# Workshop handout: an antibody Fv on ThiS

The target is the thiamine biosynthesis protein ThiS from Anaerococcus. Residues are numbered sequentially along each chain.

Target sequence: MVLINGKEVKIKNEISLYEFLKENKFDPHFVAVEVNQELVKRENFKNFLVKDGYKVEVFSFVGGG

Starting antibody, heavy and light chains: VH: QVQLVQSGAEVKKPGSSVKVSCKASGGSSSLDGASWVRQAPGQGLEWMGWIVPKFEMDNYAQKFQGRVIITADESSNTAYMELNSLKSEDTAVYYCAKLALSTERGGQKYLYAIPEIWGQGTMVTVSS VL: DIVLTQTPLSLPVSLGDQASISCRSSQSLLNSLGEYDLHWYLQKPGQSPKLLIYKASNRASGVPDRFSGSGSGTDFTLKISRVEAEDLGVYFCSQNLVYYITTFGAGTKLELK

Computed backbone of the complex, before any changes:
Amino acid sequence: MVLINGKEVKIKNEISLYEFLKENKFDPHFVAVEVNQELVKRENFKNFLVKDGYKVEVFSFVGGG
Amino acid sequence: QVQLVQSGAEVKKPGSSVKVSCKASGGSSSLDGASWVRQAPGQGLEWMGWIVPKFEMDNYAQKFQGRVIITADESSNTAYMELNSLKSEDTAVYYCAKLALSTERGGQKYLYAIPEIWGQGTMVTVSS
Amino acid sequence: DIVLTQTPLSLPVSLGDQASISCRSSQSLLNSLGEYDLHWYLQKPGQSPKLLIYKASNRASGVPDRFSGSGSGTDFTLKISRVEAEDLGVYFCSQNLVYYITTFGAGTKLELK
């Protein structure tokens, strides 16, 4: 189980943070993300693997244009 | 009870630089993000840029790109604004403002960057 | 840049009057949450700006309920139901919609007749 903003989700296999965000209906280009209380830079989203037991906090940008 | 205290007034020559500090004190909140806004004498408000060090985020007004450097020292709760290559039209009061950053709504977290609490201002005068 | 146009630029009043200030945006200020990223500040003489209203209609902490904000899309209004002496000063609207890039209106000076 992985926590995302306090909600438990199940992952089948290790998944990139980028794909994990998309599966959970976030736009990776418009968020800031902490995993286990540590910032993951957006440039690293595709290379950062989400594993069982991780705590993911997603902060969505608010805007338009 | 959060207060932002800025460094004192400065008189500068054209072509020089100025670095204004903005320290958060009081209350239970730290300085999590800062915006810089200036006001020339008798004029309106002009945004310069903002910084949110925790998320490694910043943005600058196009007009100041390349001349302004906004930084922060999280350990001292202090933000800095450095303006280079000063001209007489840079004579203004320079304000820092603490950003209201995040809120929760329906189990989701959102980033807002709304200038909430403002420092007292720092007068910078550029004259030969 | 998103341009904010305030009217009037000067608003003479008597204490106890109702006051109304307009802010018009060059484009819609609707954000991804269905809220409007339009904010109101008061700058009293010799003071720094103070947040009054955020996201078009929400009063900031400690702001009296005689202040109200309304509007949608490109047209926004700040109203003061009964002007008091401490309300005098310059009112600015502000937006931060696109990547929080911020602009301000030119200001409306609320002053005694």

Every structure and outcome here is computed, not measured; the effects on binding are predictions and may be mistaken.

## Heavy CDR-H3 and CDR-H2 on the target's strands

Problem 1: Verdict on heavy p.Ser102Asn, tested against the starting antibody as the reference?

Solution 1: Predicted neutral, so the reference stands. Ser102, in CDR-H3, only grazes target Phe59. Asn102 packs against that ring. Asparagine is polar, so contact with an aromatic ring probably earns little.

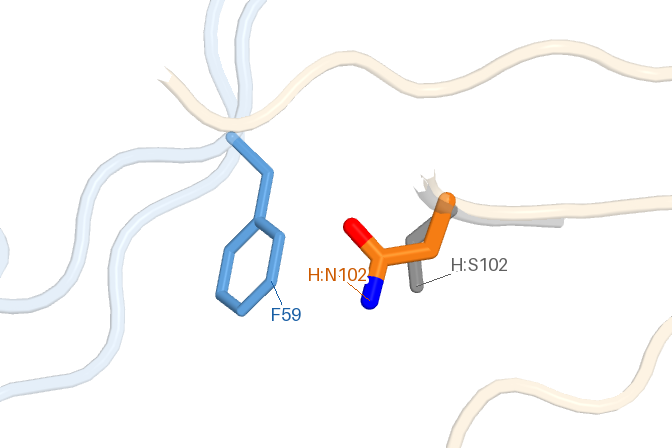
Heavy p.Ser102Asn near target Phe59, with the old side chain gray, the new one orange and the target blue. Each close-up shows one of several predicted models, with close polar atoms joined by dashes; a bond that most other predictions lack is treated as absent in the text.

Problem 2: How does heavy p.Lys54Arg alter the way the binder recognises the target?

Solution 2: Recognition is predicted to improve, and Arg54 joins the reference. This CDR-H2 residue forms a salt bridge with target Glu34 both before and after the swap. Elsewhere, light Tyr100 even loses its packing on target Val62. The contact pattern therefore doesn't explain the gain; arginine's larger charged group may simply suit Glu34 better.

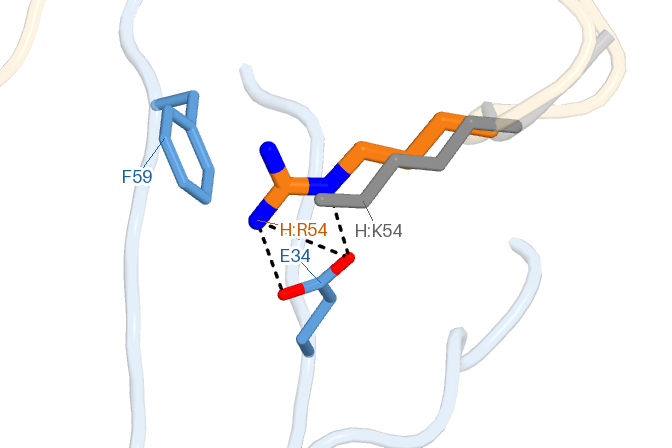
Heavy p.Lys54Arg, drawn with target Glu34 and Phe59.

Problem 3: Is binding to the target preserved, improved, or reduced following heavy p.Leu111Pro + light p.Asn31Arg?

Solution 3: Reduced, by a wide margin in the prediction; neither swap is kept. In the reference, CDR-H3 Leu111 packs on target Phe59 and Phe61 and shares a backbone-backbone hydrogen bond with Ser60. Light Asn31, in CDR-L1, packs on target Val62 and Gly63. The variant has no reliable modelled pose, so its new contacts can't be read. Proline is restricted in the backbone hydrogen bonds it can make, which may contribute, but the two swaps aren't separated.

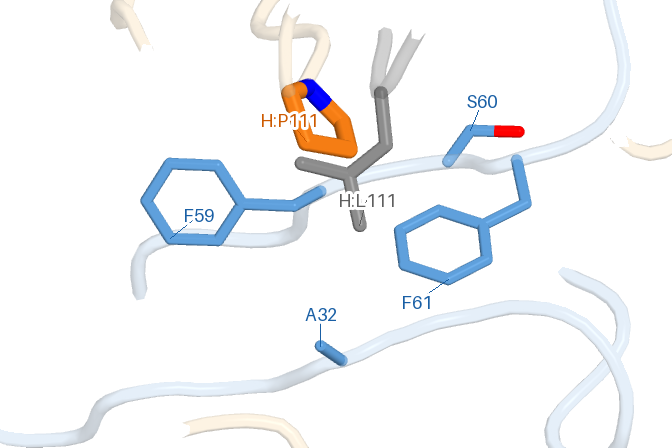
Heavy p.Leu111Pro, drawn with target Ala32, Phe59, Ser60 and Phe61.

## Heavy CDR-H2 and the light-chain loops

Problem 4: Would the heavy p.Phe55Tyr + light p.Ser32Gly + light p.Leu33Val + light p.Val98Ile variant outcompete the reference for the target?

Solution 4: No, it is predicted to lose heavily, and the reference is unchanged. Heavy Phe55 had packed on target Ala32, Glu34, Leu39 and Phe59. Light Ser32 bonded to Gly63 through both backbone and side chain, Leu33 packed on Val62, and Val98 brushed Gly64 and Gly65. The variant's placement is too uncertain to compare. Glycine has no side chain to replace serine's hydrogen bond, a possible part of the cost, though any of the four could matter.

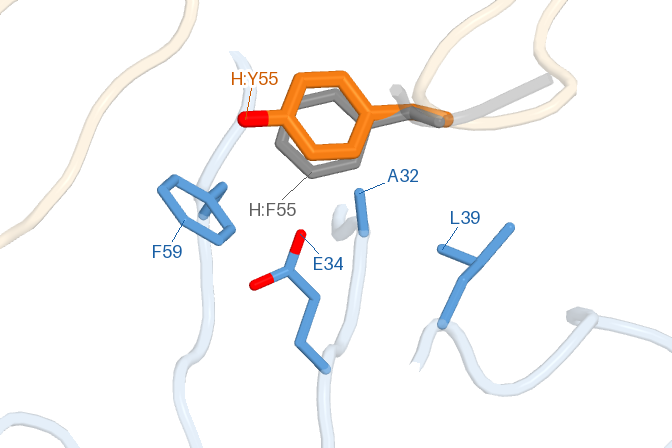
Heavy p.Phe55Tyr, drawn with target Ala32, Glu34, Leu39 and Phe59.

Problem 5: True or false: with heavy p.Arg54Ile + heavy p.Glu56Leu + light p.Leu33Phe + light p.Leu97Asn, the binder no longer binds the target as well as the reference.

Solution 5: True, it is predicted to bind far less well, so all four swaps are dropped. In the reference, Arg54 pairs with target Glu34, while Glu56 pairs with Lys41 and packs on Leu39. Light Leu33 packs on Val62, and CDR-L3 Leu97 on Gly63 and Gly64. No dependable pose shows what replaces these contacts. Isoleucine and leucine are uncharged and can't restore either salt bridge, a likely but unisolated contribution.

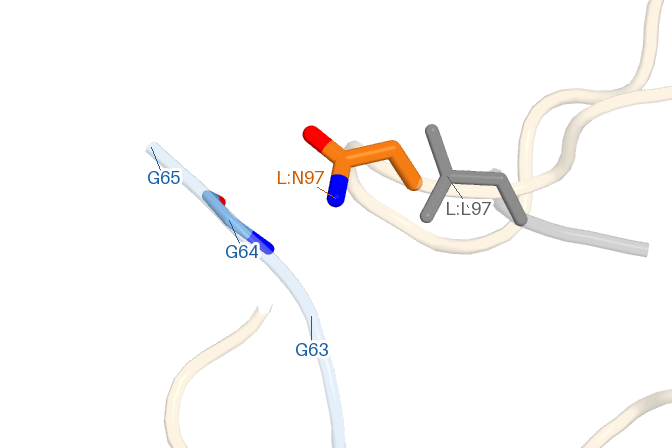
Light p.Leu97Asn, drawn with target Gly63, Gly64 and Gly65.

Problem 6: Judge the light p.Leu97Phe variant: does binding to the target drop?

Solution 6: No, it is predicted to hold steady; the reference keeps Leu97. Phe97 still packs on target Gly63 and Gly64 and adds a backbone-backbone hydrogen bond with Gly64. Light Tyr100 gains packing on Phe61, but light Ser32 loses its side-chain hydrogen bond to the Gly63 backbone. These gains and losses may roughly cancel.

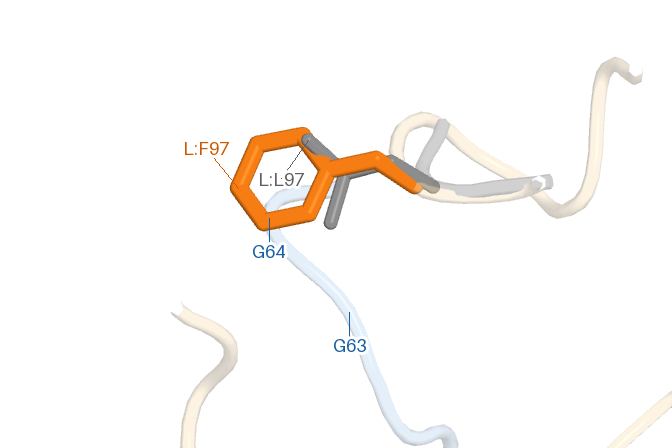
Light p.Leu97Phe, drawn with target Gly63 and Gly64.

## Heavy CDR-H2 and CDR-H3 together

Problem 7: Verdict on heavy p.Arg54Tyr + heavy p.Tyr112Leu?

Solution 7: Strongly detrimental, according to the prediction, and the reference stays put. It had Arg54 in a salt bridge with target Glu34 and CDR-H3 Tyr112 packed on Val62. The variant's pose is not settled enough to show new contacts. Tyrosine carries no positive charge for Glu34, which probably hurts, but the change at 112 may share the blame.

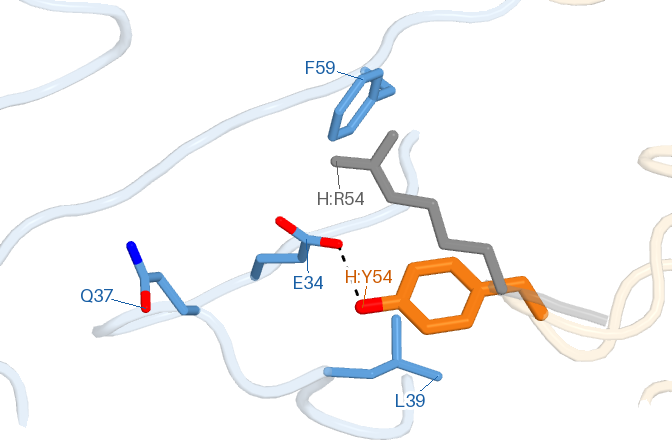
Heavy p.Arg54Tyr, drawn with target Glu34, Gln37, Leu39 and Phe59.

Problem 8: How does heavy p.Leu111Ile alter the way the binder recognises the target?

Solution 8: Recognition is predicted to be essentially unchanged, and the reference keeps Leu111. Ile111 retains the packing on target Phe59 and Phe61 and the backbone-backbone hydrogen bond with Ser60. Light Tyr100 gains packing on Val62, while heavy Phe55 loses contact with Glu34. The two side chains are equally greasy and alike in size, which plausibly explains the tie.

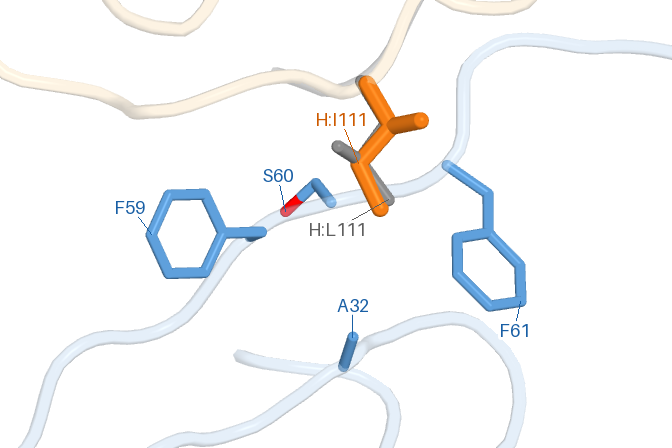
Heavy p.Leu111Ile, drawn with target Ala32, Phe59, Ser60 and Phe61.

Problem 9: Is binding to the target preserved, improved, or reduced following heavy p.Arg54Ile + heavy p.Tyr110Phe?

Solution 9: Reduced, and the predicted loss is large; neither swap goes forward. Arg54 had its salt bridge with target Glu34, and CDR-H3 Tyr110 packed on Ser60 and Val62. The model can't place the variant with confidence. Isoleucine leaves Glu34 without a charged partner, a plausible cause, whereas phenylalanine removes only a hydroxyl. Still, the pair was not tested apart here.

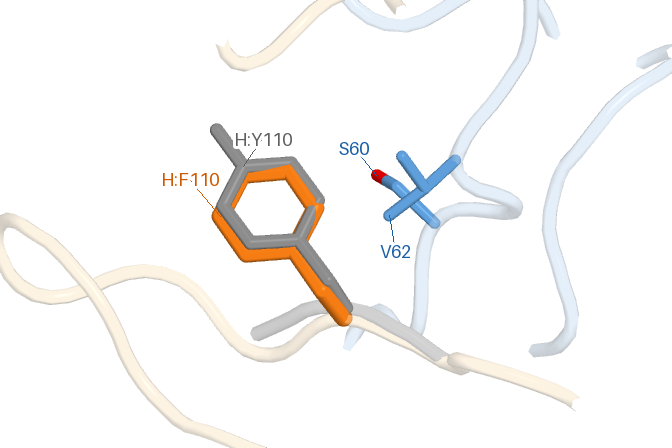
Heavy p.Tyr110Phe, drawn with target Ser60 and Val62.

## The glycine tail and its neighbours

Problem 10: Would the light p.Ser32Glu variant outcompete the reference for the target?

Solution 10: No, it is predicted to lose, so Ser32 remains. Serine's side chain bonds to the backbone of target Gly63, and its own backbone bonds there too. Glu32 reaches the backbones of Gly63, Gly64 and Gly65 and packs on Gly63, but gives up the backbone-backbone bond. Light Tyr99 gains hydrogen bonds to Gly63 and Gly64 and packs on Gly64. Meanwhile, light Asn31 stops packing on Gly63, and Leu97 leaves both Gly63 and Gly64. The added polar contacts may not repay that lost packing.

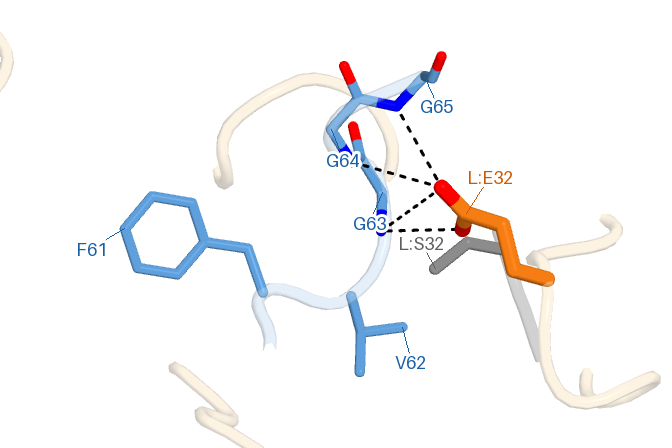
Light p.Ser32Glu, drawn with target Phe61, Val62, Gly63, Gly64 and Gly65.

Problem 11: True or false: with heavy p.Tyr110Asn, the binder no longer binds the target as well as the reference.

Solution 11: True, it is predicted to bind less well, and Tyr110 stays. Tyrosine packs on target Ser60 and Val62; Asn110 keeps only Val62. Light Ser32 also loses its side-chain hydrogen bond to the Gly63 backbone. Asparagine is smaller and has no aromatic ring, so it probably covers this surface less well.

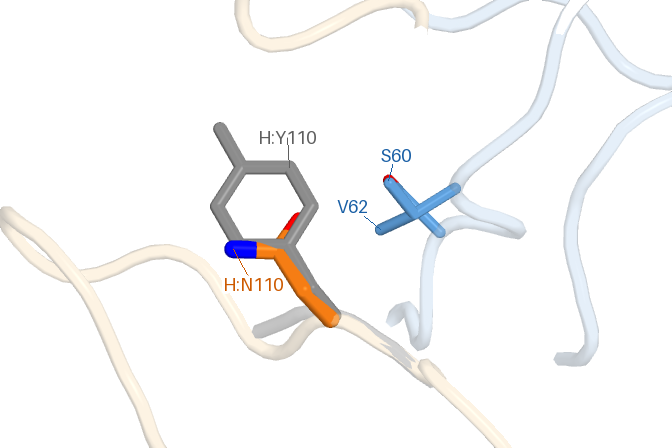
Heavy p.Tyr110Asn, drawn with target Ser60 and Val62.

## Contacts spread over both chains

Problem 12: Judge the heavy p.Val52Ile + heavy p.Leu111Ile + light p.Asp37Ser + light p.Leu97Phe variant: does binding to the target drop?

Solution 12: No, it is predicted to climb, and all four swaps enter the reference. Ile111 keeps leucine's contacts with target Phe59, Phe61 and Ser60. Phe97 still packs on Gly63 and Gly64 and adds the backbone-backbone bond with Gly64. Residue 52 has no steady contact before or after, and Ser37 loses Asp37's faint touch on Val62 and Gly63. Light Tyr100 gains Val62, but Phe55 loses Glu34 and Ser32 loses both bonds to Gly63. The contacts don't explain the gain. Leu111Ile and Leu97Phe were each level alone, so the other swaps or the combination may matter.

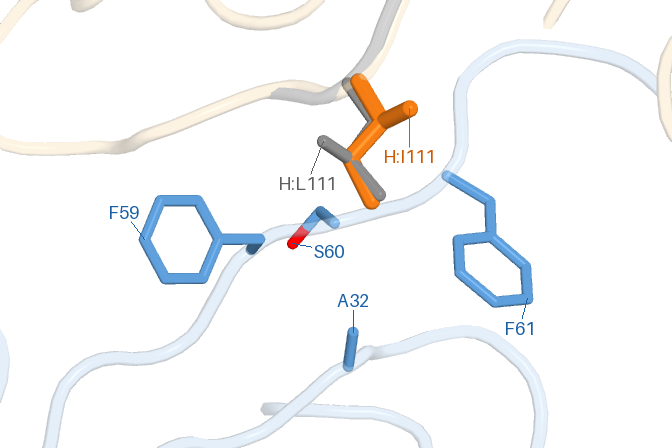
Heavy p.Leu111Ile in the four-swap variant, drawn with target Ala32, Phe59, Ser60 and Phe61.

Problem 13: Verdict on heavy p.Arg54His + heavy p.Phe55Arg + heavy p.Glu56Arg + heavy p.Tyr110Ala?

Solution 13: Detrimental, with a large predicted loss; the reference is retained. There, Arg54 pairs with target Glu34 and packs on Phe59, Phe55 packs on Ala32 and Phe59, Glu56 pairs with Lys41 and packs on Leu39, and Tyr110 covers Ser60 and Val62. The variant has no trustworthy pose. Arg56 would put positive charge near positive Lys41, a probable penalty, but four swaps together leave the blame shared.

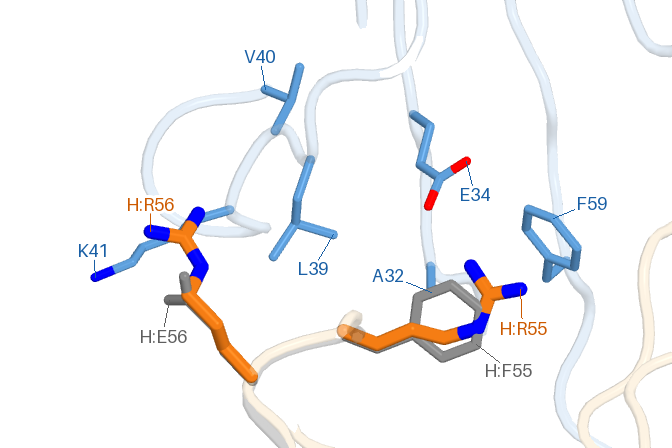
Heavy p.Phe55Arg and p.Glu56Arg, with the variant laid onto the earlier design's pose beside target Ala32, Glu34, Leu39, Val40, Lys41 and Phe59.

Problem 14: How does heavy p.Ser102Ile + light p.Leu33Val alter the way the binder recognises the target?

Solution 14: Recognition is predicted to improve, and both swaps are carried forward. Ser102 only skimmed target Phe59; Ile102 packs on it. Val33 keeps leucine's packing on Val62. Light Ser32 now bonds through its side chain to the backbones of Phe61 and Gly63, and through its backbone to Gly63, while light Tyr100 loses Val62. A greasy side chain plausibly suits Phe59, but neither swap's share is isolated.

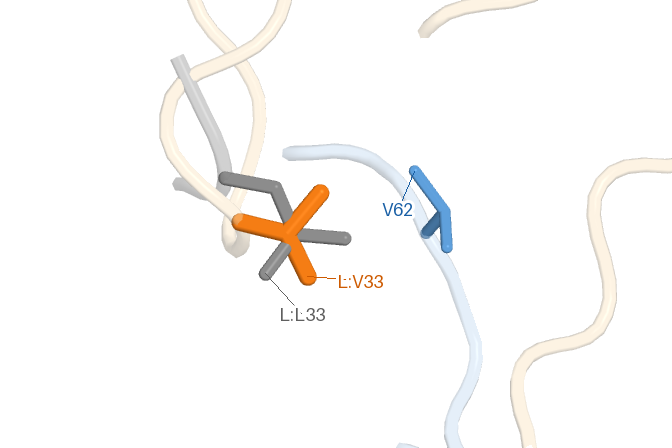
Light p.Leu33Val, drawn with target Val62.

## The phenylalanine-rich strand and its surroundings

Problem 15: Is binding to the target preserved, improved, or reduced following heavy p.Ile111Phe?

Solution 15: Reduced, the prediction says, so Ile111 stays. Isoleucine packs on target Phe59 and Phe61, with backbone-backbone hydrogen bonds to Ser60 and Val62. Phe111 keeps Phe61 and the Ser60 bond but loses the other two contacts. Light Tyr100 gains Val62, while light Ser32 loses its bond to the Phe61 backbone. The bulkier ring probably fits this spot less well.

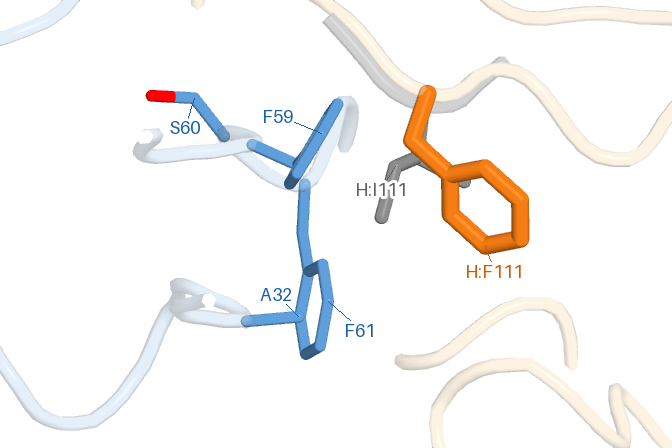
Heavy p.Ile111Phe, drawn with target Ala32, Phe59, Ser60 and Phe61.

Problem 16: Would the heavy p.Phe55Leu variant outcompete the reference for the target?

Solution 16: No, plausibly it would lose on these predictions, and Phe55 is kept. Both side chains pack on target Ala32 and Phe59. Around them, Arg54 stops packing on Phe59 and light Ser32 loses its bond to the Phe61 backbone, though light Tyr100 gains Val62. Leucine lacks an aromatic ring to set against Phe59, which may weaken the contact that remains.

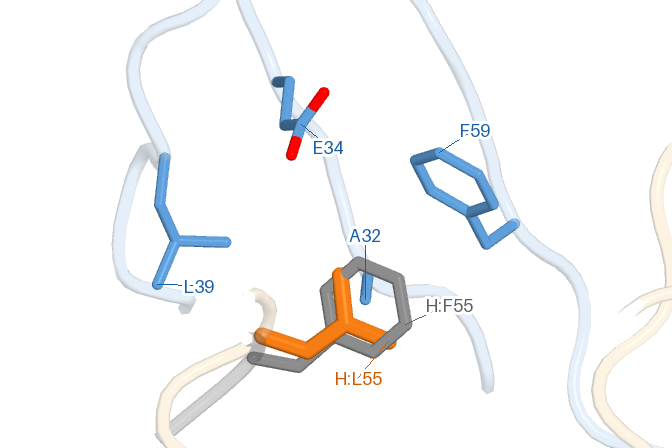
Heavy p.Phe55Leu, drawn with target Ala32, Glu34, Leu39 and Phe59.

Problem 17: True or false: with heavy p.Phe55Tyr + heavy p.Lys109Trp + heavy p.Ile111Arg + light p.Tyr100Val, the binder no longer binds the target as well as the reference.

Solution 17: True, it is predicted to bind far less well, and nothing is carried over. In the reference, Phe55 packs on target Ala32 and Phe59. Lys109 pairs with Glu57, packs on Phe59 and bonds backbone to backbone with Ser60. Ile111 packs on Phe59 and Phe61 and bonds to Ser60 and Val62. Light Tyr100 packs on Phe61 and bonds to the Val62 backbone. The variant's pose is unresolved. Uncharged tryptophan can't pair with Glu57, one likely loss among several.

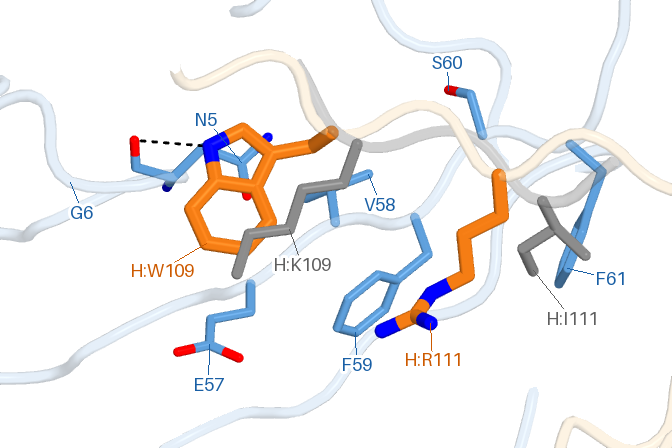
Heavy p.Lys109Trp and p.Ile111Arg, drawn with target Asn5, Gly6, Glu57, Val58, Phe59, Ser60 and Phe61.

Problem 18: Judge the heavy p.Arg54Ile + heavy p.Tyr112Ala + light p.Phe97Leu + light p.Tyr99Arg variant: does binding to the target drop?

Solution 18: Yes, it is predicted to drop a long way, and the reference holds. Ile54 packs on target Leu39 but loses the Glu34 salt bridge and Phe59. Ala112 gives up Val62, Leu97 only skims the glycines, and Arg99 abandons Phe30 and Phe61. Phe55 gains Phe61 and Glu56 packs on Lys41, yet Ile111, Asn31 and Ser32 each lose a contact. Losing charge pairing and aromatic packing together probably outweighs the gains; no single swap can be blamed.

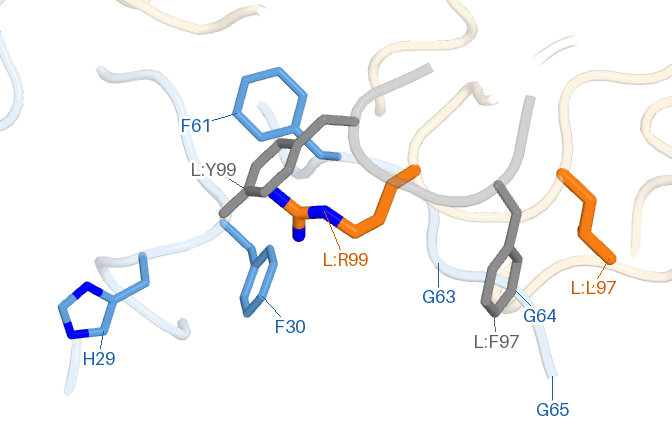
Light p.Phe97Leu and p.Tyr99Arg, drawn with target His29, Phe30, Phe61, Gly63, Gly64 and Gly65.

## The whole interface

The overall best is the reference set by the heavy p.Ser102Ile + light p.Leu33Val variant, predicted to be far better than the starting antibody.

Final antibody, heavy and light chains: VH: QVQLVQSGAEVKKPGSSVKVSCKASGGSSSLDGASWVRQAPGQGLEWMGWIIPRFEMDNYAQKFQGRVIITADESSNTAYMELNSLKSEDTAVYYCAKLALITERGGQKYIYAIPEIWGQGTMVTVSS VL: DIVLTQTPLSLPVSLGDQASISCRSSQSLLNSVGEYSLHWYLQKPGQSPKLLIYKASNRASGVPDRFSGSGSGTDFTLKISRVEAEDLGVYFCSQNFVYYITTFGAGTKLELK

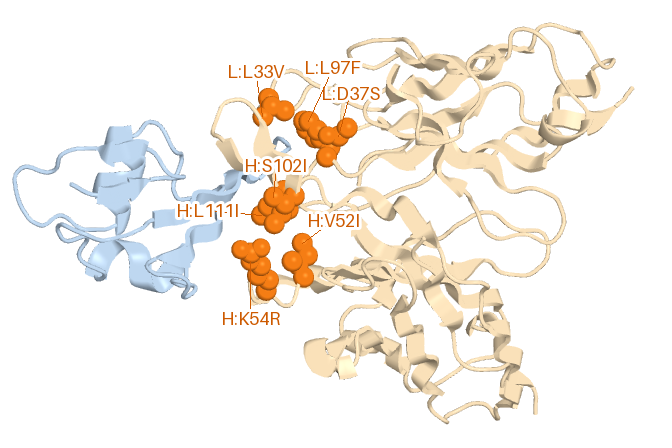
The whole final complex, with the target pale blue, the binder pale orange and the side chains that differ from the start as orange spheres.

## What this target wants from a binder

The predictions favor charge pairing at the edges of the patch. Heavy position 54 wants a positive side chain for target Glu34, with arginine ahead of lysine; isoleucine, tyrosine and histidine appear only in losing combinations. Glu56 facing Lys41 and Lys109 facing Glu57 look worth keeping, though neither was tested alone.

Between them, target Phe59 and Phe61 favor greasy contact. Keep phenylalanine at heavy 55, since leucine alone is worse. Keep leucine or isoleucine at 111 and avoid phenylalanine there. Isoleucine at 102 looks promising, but its benefit is not isolated.

Around Val62, keep heavy Tyr110, because asparagine alone is worse. Tyr112 and light Tyr99 and Tyr100 also look useful, on evidence from combinations only. Light 33 appears to accept leucine or valine.

At the glycine tail, small Ser32 is favored over glutamate, even though glutamate makes more hydrogen bonds. Light 97 accepts leucine or phenylalanine about equally when tested alone. Above all, avoid stripping out several charged or aromatic anchors at once.